# Fitting a two-helix minibinder to ANKRD37

How do you cover a greasy protein surface that has charged and polar groups scattered along it? Nonpolar side chains need a close fit, while polar groups need either water or a partner. That is the problem posed by this largely helical site on human ankyrin repeat domain-containing protein 37 (ANKRD37). Every structure and outcome here is computed, and none has been confirmed by experiment.

Our target: MLLLDCNPEVDGLKHLLETGASVNAPPDPCKQSPVHLAAGSGLACFLLWQLQTGADLNQQDVLGEAPLHKAAKVGSLECLSLLVASDAQIDLCNKNGQTAEDLAWSCGFPDCAKFLTTIKCMQTIKASEHPDRNDCVAVLRQKRSLGSVENTSGKRKC

Our starting binder, 64 residues long: PSKKEIKRRFKKYRKPMNRRINRLIAMNEASGEEAAQKAARALKRQMRLFKGFRKEVMAYLDNN

Co-folded model of the target and the binder:
Amino acid sequence: MLLLDCNPEVDGLKHLLETGASVNAPPDPCKQSPVHLAAGSGLACFLLWQLQTGADLNQQDVLGEAPLHKAAKVGSLECLSLLVASDAQIDLCNKNGQTAEDLAWSCGFPDCAKFLTTIKCMQTIKASEHPDRNDCVAVLRQKRSLGSVENTSGKRKC
Amino acid sequence: PSKKEIKRRFKKYRKPMNRRINRLIAMNEASGEEAAQKAARALKRQMRLFKGFRKEVMAYLDNN
């Protein structure tokens, strides 16, 4: 035990392992999985452990909320980023029709909301095609203003 | 799940996940958006913290 550096996420994982719970089993009656709880508590190390052991990251609880919604509601940019890196579906809506971005705005977390906006733009443009060619809007604007944009348009989609 | 199964799952998913996280870090750093830069720094810090977290959890599994 490290007195100066107690990591409560380790204790949470030990508890999960002692109870024999699956990383996908809902630990409470609201259909929340351990991934929901980690995301809603800002426990990014615990979340990454769950993702590296094969947890499902798109389960929706009784409110229609996935772990991504829970991370947005508490403003955890760390958990939000880990879920996005794991290909979480960012367009899921809860039972009130709200995405995680909507919740980040309404709960007062503009950095999380702006991060999700940036990711949405990237995913929308490259949804099935990335490669290089396309995208409509960004390419057109950059091509028209050639003087200031060198050809980094392929990397900066949004 | 047994200690062996947990270690096997971790070995299966760890490298692919680290590659995805590093790619997202690079994309966010290249974007120029302040929120994306903050996300990249947050991810880098979490990867460092996770090394210590993983070490403690694996030690716990070895002792139980």
């Amino acid at each position: 035990m490290l007195l100066l550096d107690c990591n409560p996420e380790v204790d949470g994982l030990k508890h999960l392992l002692e109870t024999g719970a699956s990383v996908n089993a809902p630990p409470d009656p609201c259909k929340q999985s351990p991934v929901h709880l980690a995301a809603g508590s800002g426990l990014a190390c615990f979340l990454l452990w769950q993702l590296q052991t094969g947890a499902d990251l798109n389960q929706q609880d009784v409110l229609g909320e996935a772990p991504l919604h829970k991370a947005a509601k508490v403003g955890s940019l760390e958990c939000l980023s880990l879920l996005v890196a794991s290909d979480a579906q960012i367009d899921l809506c809860n039972k009130n029709g709200q995405t995680a971005e909507d919740l980040a705005w309404s709960c007062g977390f503009p950095d999380c909301a702006k991060f999700l906006t940036t990711i949405k733009c990237m995913q929308t443009i490259k949804a099935s095609e990335h490669p290089d060619r396309n995208d409509c809007v960004a390419v057109l604007r950059q091509k028209r203003s050639l003087g200031s944009v060198e050809n980094t348009s392929g990397k900066r989609k949004c | 799940p047994s200690k062996k199964e947990i270690k096997r799952r971790f070995k299966k998913y760890r490298k692919p996940m680290n590659r995805r996280i590093n790619r997202l870090i690079a994309m966010n750093e290249a974007s120029g958006e302040e929120a994306a830069q903050k996300a990249a720094r947050a991810l880098k810090r979490q990867m460092r913290l996770f090394k210590g977290f993983r070490k403690e959890v694996m030690a716990y599994l070895d002792n139980n």

Each candidate applies several edits at once to the best design so far, so explanations are inferences. Edits are always in the binder, and target residues are labelled as such.

## Candidate 1

We begin with M17F, Q46Y, F50Y and Y60F, and predicted binding is greatly reduced. F17 adds contact with target L48, Y46 reaches target C45, and Y50 hydrogen-bonds to target Q52, while F60 gives up a hydrogen bond to target E18. The added bulk may fit poorly despite the new contacts. We keep the starting design.

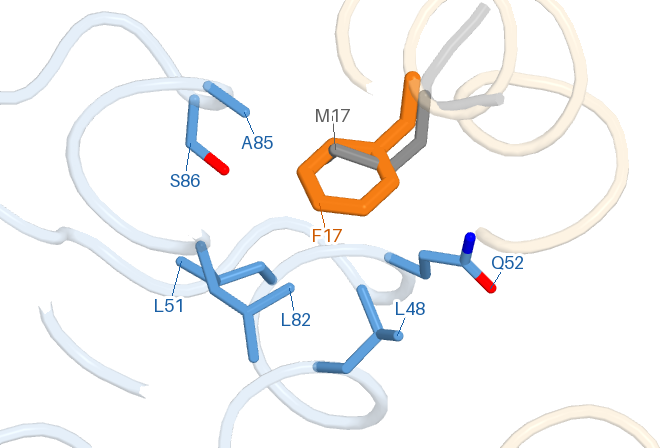
M17F beside target L48, L51 and Q52, with the old side chain gray, the new one orange and target residues blue. Only one of the repeated predictions is pictured each time, with dashes for its possible hydrogen bonds; the text follows the consensus of the predictions, so the two can differ.

## Candidate 2

L24F, N28L, Q46E and M47I leave predicted binding essentially unchanged, and none is kept. F24 extends beyond target V84 and A85 to F115 and I119, and L28 also meets target F115. However, E46 puts a negative charge near target E9 and E78, so repulsion may cancel a hydrophobic gain.

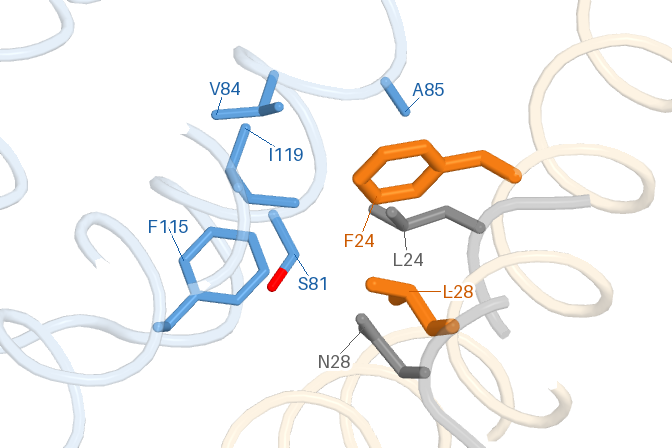
L24F and N28L near target V84, A85, F115 and I119.

## Candidate 3

With L24F, L49E, A59D and Y60F, the score is about level, so the starting design stays. F24 again reaches target F115 and I119. Meanwhile, position 60 loses its hydrogen bond to target E18 and binder R20 its salt bridge to target D87, possibly offsetting that reach.

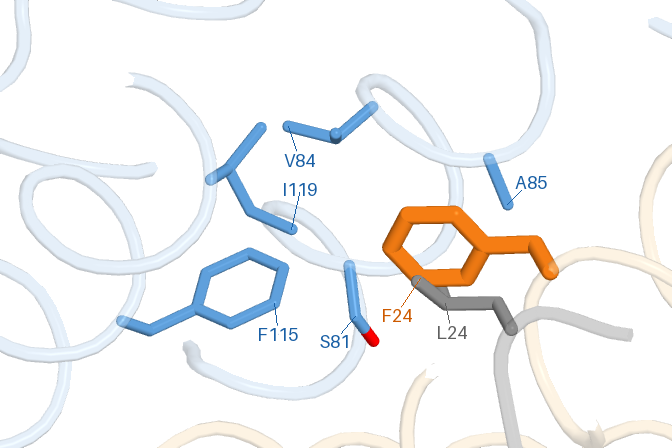
L24F facing target V84, A85, F115 and I119.

## Candidate 4

R9N, Y13H, K38N and Q46N are predicted to be harmless, with no gain to carry forward. N9 still touches target T53, H13 hydrogen-bonds to the backbone of target Q52, and N38 forfeits a salt bridge to target D111. That bridge seems dispensable, or its loss is compensated.

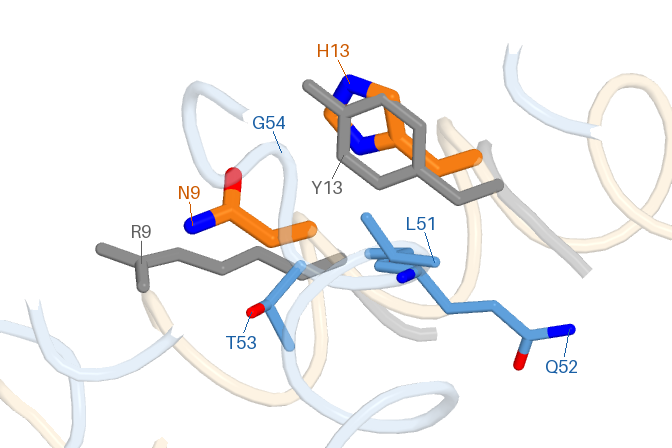
Y13H and R9N alongside target Q52, T53 and G54.

## Candidate 5

Next come L24F, S31I, V57A and D62N, and predicted binding is improved. F24 spans target V84, A85, F115 and I119, while I31 rests against target T118 and M122. A57 keeps contact with target W49 but releases target L13, and N62 has no lasting partner.

Since L24F has already appeared without a net gain, its companions probably matter, perhaps through a greasier loop or a smaller side chain at 57. This becomes the best design so far.

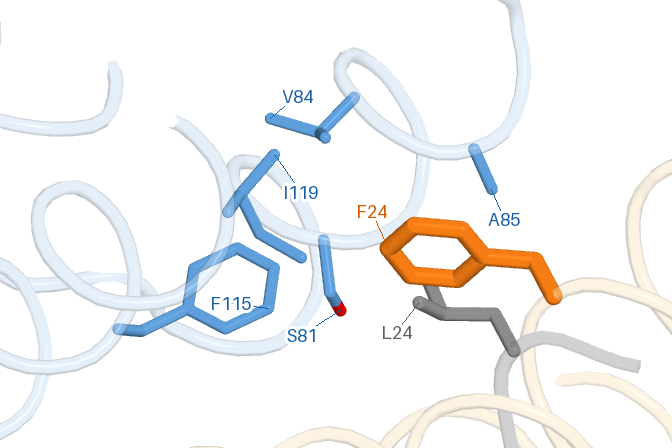
L24F with target S81, V84, A85, F115 and I119.

## Candidate 6

R14S, Q46I, L49R and E56A make a design that the model finds more likely to bind. Where leucine only grazes target C45, R49 forms salt bridges with target E9 and E78, a plausible benefit of placing a cation between two acids. I46 retains contact with target A44 and E78, S14 eases away from target Q52, and position 56 has no stable contact before or after. All four edits go forward.

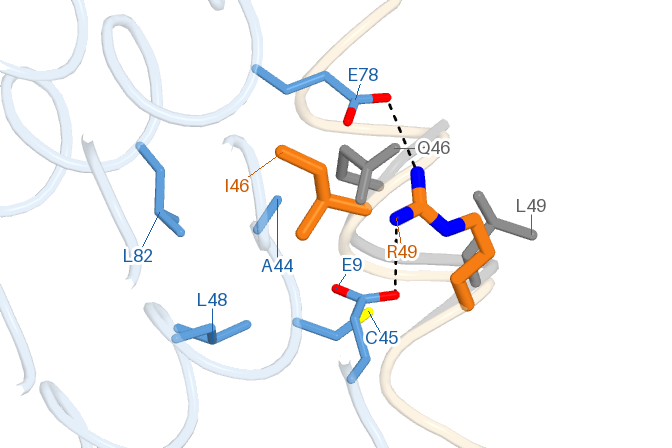
Q46I and L49R among target E9, A44, C45 and E78.

## Candidate 7

K12R, E34P, Q37L and K55R make little difference to predicted binding and are set aside. None of these positions consistently touches the target in either form, which probably explains the indifference.

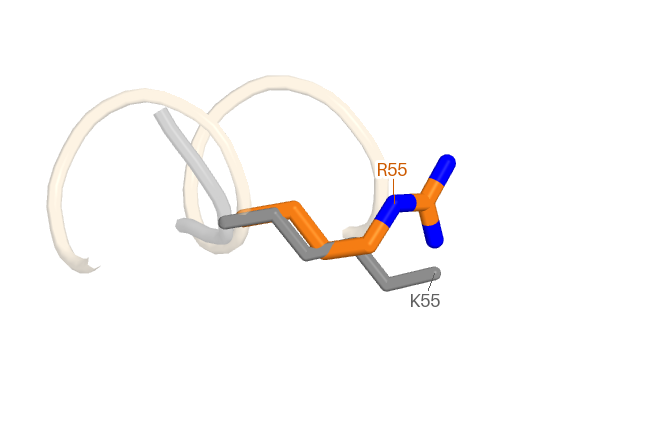
K55R, with no target residue close enough to draw.

## Candidate 8

Y13T, A39N, L43T and F53K are predicted to be severely harmful. The model cannot place this binder reliably, so we can read only the old contacts. F53 sits among target V10, L13, F46 and W49, L43 meets target S81 and L82, and A39 meets target F115. Polar replacements presumably suit these mostly oily surroundings badly, and we discard the candidate.

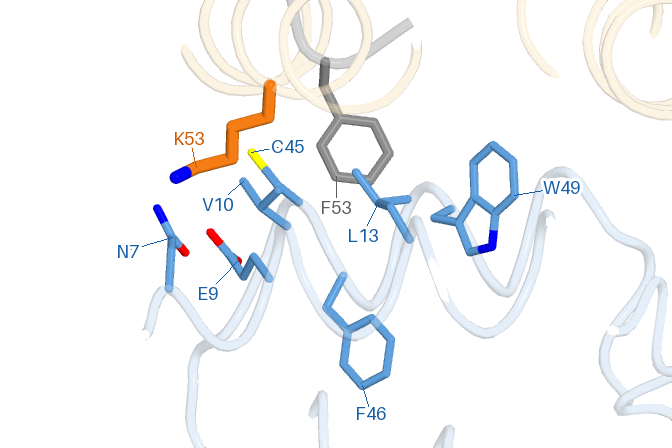
F53K with target V10, L13, C45, F46 and W49.

## Candidate 9

Now take S14R, I46Q, R49E and Y60F: predicted binding is about the same, and nothing is adopted. E49 loses the salt bridges to target E9 and E78, while Q46 preserves contact with target A44 and E78. F60 trades its hydrogen bond for nonpolar contacts, including target V10 and L13. Either those compensate, or the bridges matter less than they appear to.

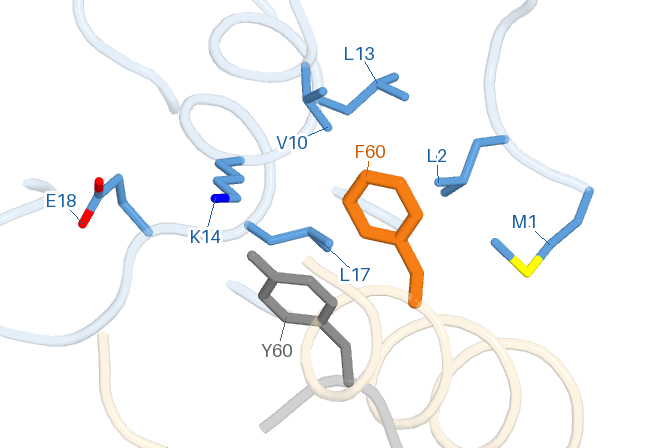
Y60F near target L2, V10, L13, L17 and E18.

## Candidate 10

The candidate carrying S14R, F24L, I46Q and A57V is far inferior by the score and is dropped. L24 no longer reaches target F115 and I119, while V57 brings more bulk to the same partners, target L13 and W49. Because candidate 9 tolerates S14R and I46Q, suspicion falls on positions 24 and 57.

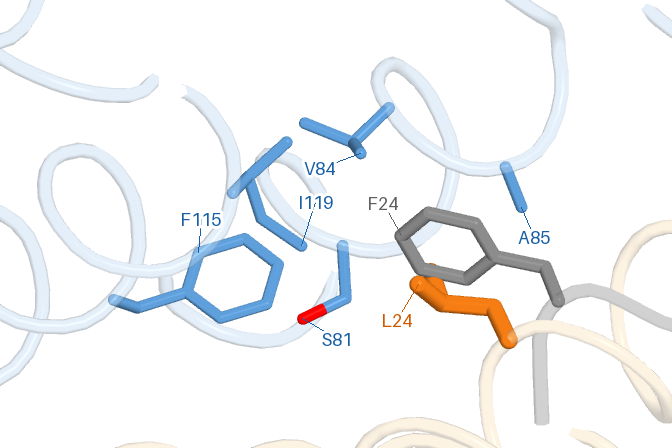
F24L opposite target V84, A85, F115 and I119.

## Candidate 11

With K4R, K12R, N18D and N63S, predicted binding is slightly improved. D18 hydrogen-bonds to target Q52 just as asparagine does, and the other edited residues stay off the interface. The backbone of binder S14 gains a hydrogen bond to target Q52, but the contacts offer little further explanation. This is now the best design so far.

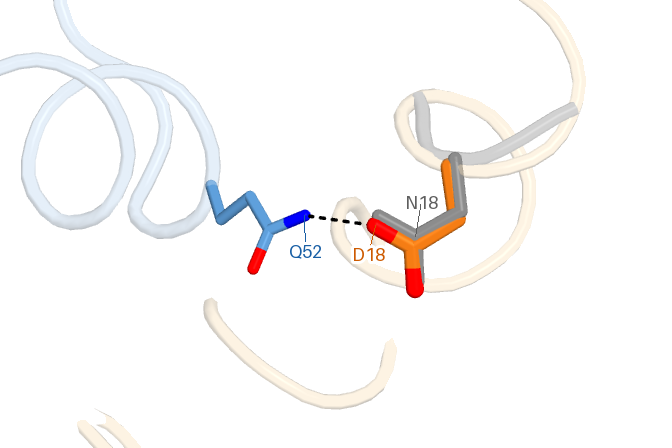
N18D beside target Q52.

## Candidate 12

Y13L, I21H, R49H and F50W reduce predicted binding, so we leave them behind. H21 gains a hydrogen bond to target S86, but L13 loses target G54, H49 loses the salt bridges, and W50 loses target C45. Tryptophan may be too large here, though its effect is not isolated.

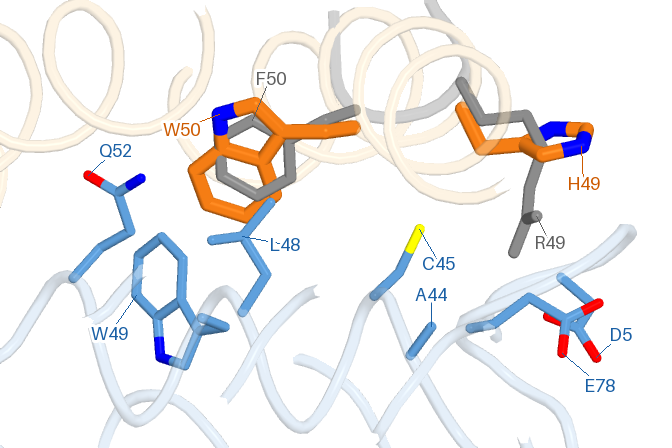
F50W and R49H near target C45, L48, W49, Q52 and E78.

## Candidate 13

After P1Y, L43I, F50T and F53E, the design is much less likely to bind, by the model. T50 loses target W49 and Q52, I43 loses target L82, and E53 merely brushes the cluster that phenylalanine fills. New backbone hydrogen bonds from Y1 to target L17 and E18 apparently cannot replace that aromatic packing. These edits go no further.

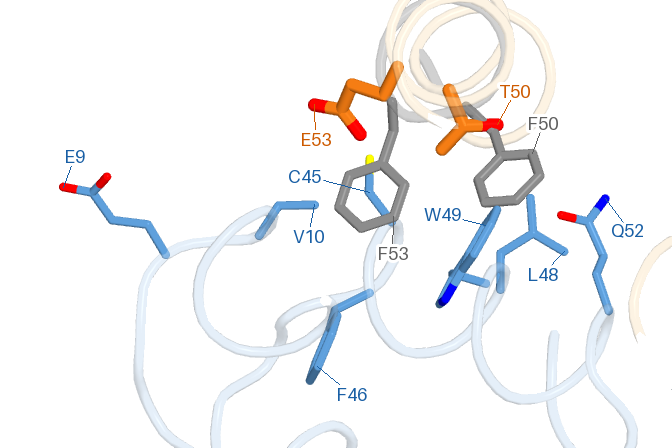
F53E and F50T facing target V10, C45, L48 and W49.

## Candidate 14

S14R, F24L, F50Y and A56E prove inferior by the score and are not retained. L24 holds only target A85, abandoning the rest of its hydrophobic patch. Y50 keeps its neighbours and hydrogen-bonds to target Q52, but a partly buried hydroxyl may cost more in lost hydration than that bond repays.

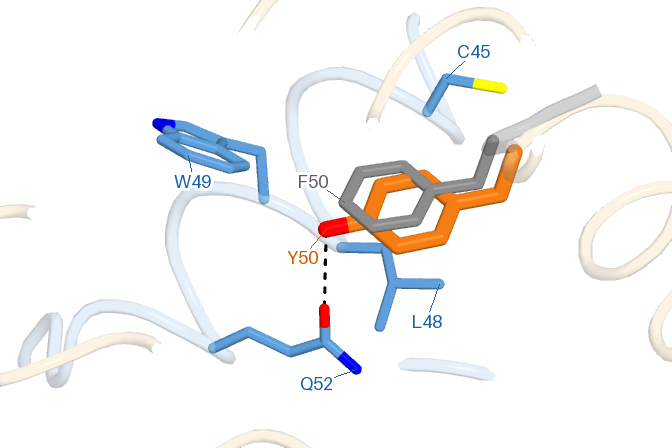
F50Y among target C45, L48, W49 and Q52.

## Candidate 15

Consider A35I, L43T, I46N and S63W, which together are predicted to be harmful. I35 adds contact with target D111, but T43 scarcely reaches target S81 and L82, and N46 loses target E78. Candidate 4 tolerates asparagine at 46, making weaker packing at 43 or crowding at 35 likelier causes. The best design so far stands.

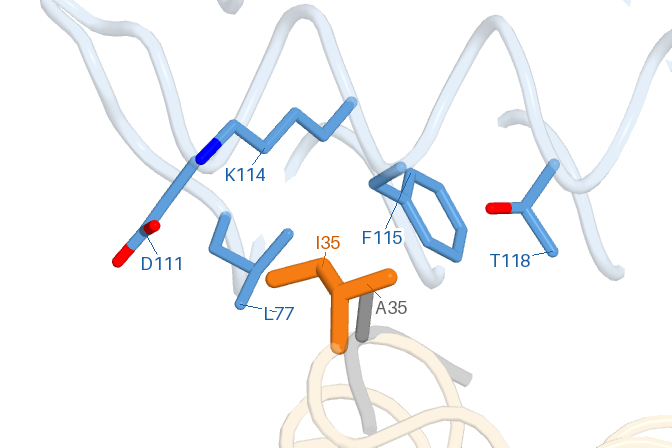
A35I next to target D111, K114 and F115.

## Candidate 16

M17F, I46S, F50Y and Y60F lower predicted binding and are discarded. S46 exchanges its packing for a hydrogen bond to target E78, Y50 again bonds to target Q52, and F17 swaps target S86 for L48. Three edits recur from candidate 1, so we still cannot separate their effects.

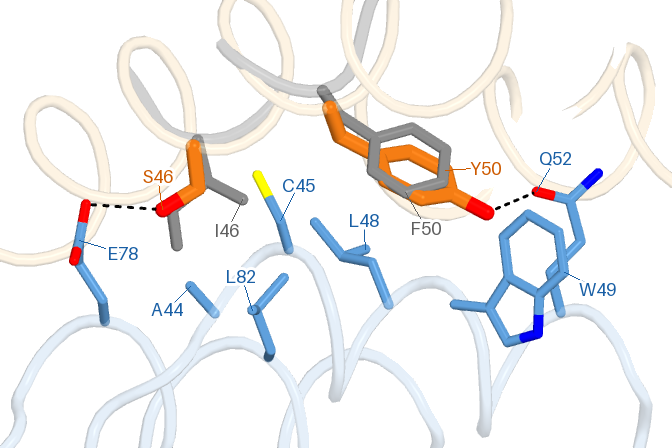
F50Y and I46S with target A44, W49, Q52 and E78.

## Candidate 17

Given R49L, A56E, A57V and Y60F, the model rates binding as less likely, and we keep none of them. L49 cannot form the salt bridges to target E9 and E78, while E56 and V57 both gain contact with target V10. Lost charge pairing may contribute, as may extra bulk at this end of the helix.

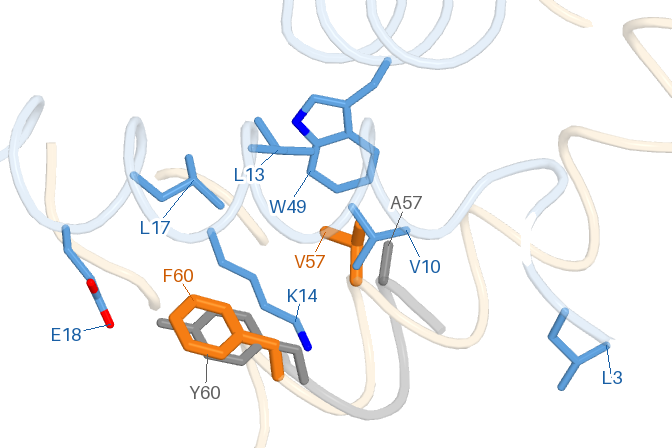
Y60F and A57V near target V10, L13, L17 and W49.

## Candidate 18

S14Q, I46Q, A57I and Y60F sharply reduce predicted binding and are rejected. I57 touches target V10 and L13 as well as W49, position 14 loses its backbone hydrogen bond to target Q52, and the unedited binder R49 loses its salt bridges. One reading is that a branched residue at 57 wedges the helix out of its preferred position.

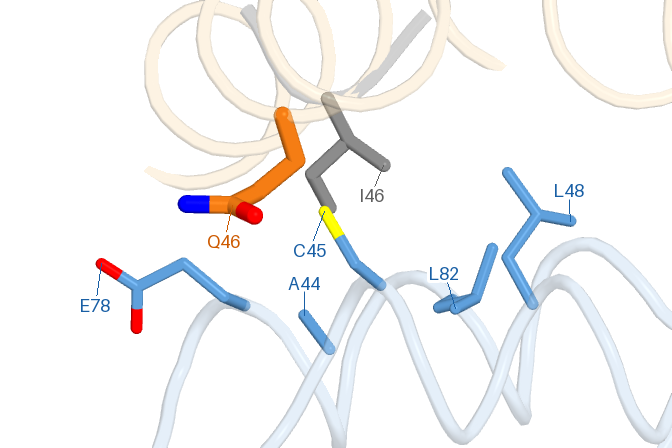
I46Q beside target A44, E78 and L82.

## Candidate 19

S14R, I31S, E33D and R49L leave predicted binding roughly where it is, so the best design so far remains. S31 largely withdraws from target T118 and M122, D33 hydrogen-bonds to target T118, and L49 gives up the salt bridges. Neither I31 nor R49 therefore looks essential.

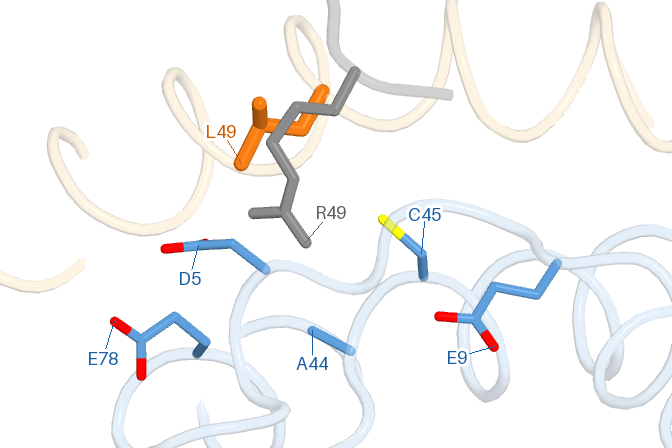
R49L near target D5, E9, C45 and E78.

## The resulting design

The overall best is candidate 11, which accumulates the edits of candidates 5, 6 and 11. It is far superior to the start by the score, and its interface is confidently predicted.

Its sequence: PSKREIKRRFKRYSKPMDRRINRFIAMNEAIGEEAAQKAARALKRIMRRFKGFRKAAMAYLNSN

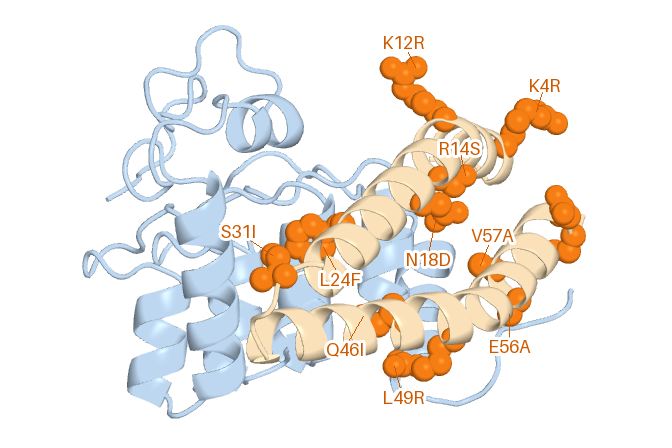
The whole complex, with the target pale blue, the binder pale orange and side chains that differ from the start as orange spheres.

## What this target wants

The predictions favor a hydrophobic core on the binder's second helix: F50 against target C45, L48 and W49, F53 in the cluster around target V10, L13 and F46, and L43 against target S81 and L82. On the first helix they favor F24, long enough to reach target F115 and I119, while F10, Y13, M17 and D18 surround target Q52. Position 57 seems best kept small, since every candidate that enlarges the alanine fares worse.

The polar margins look more forgiving. R49 complements target E9 and E78, and K38 complements target D111, yet each can be replaced in some combination without a predicted loss.

Although no edit is tested alone, the predictions argue against polar residues at 43 and 53, against tyrosine, tryptophan or threonine at 50, and against shrinking F24 or enlarging A57. They favor preserving well-fitted nonpolar contacts over trading them for extra hydrogen bonds.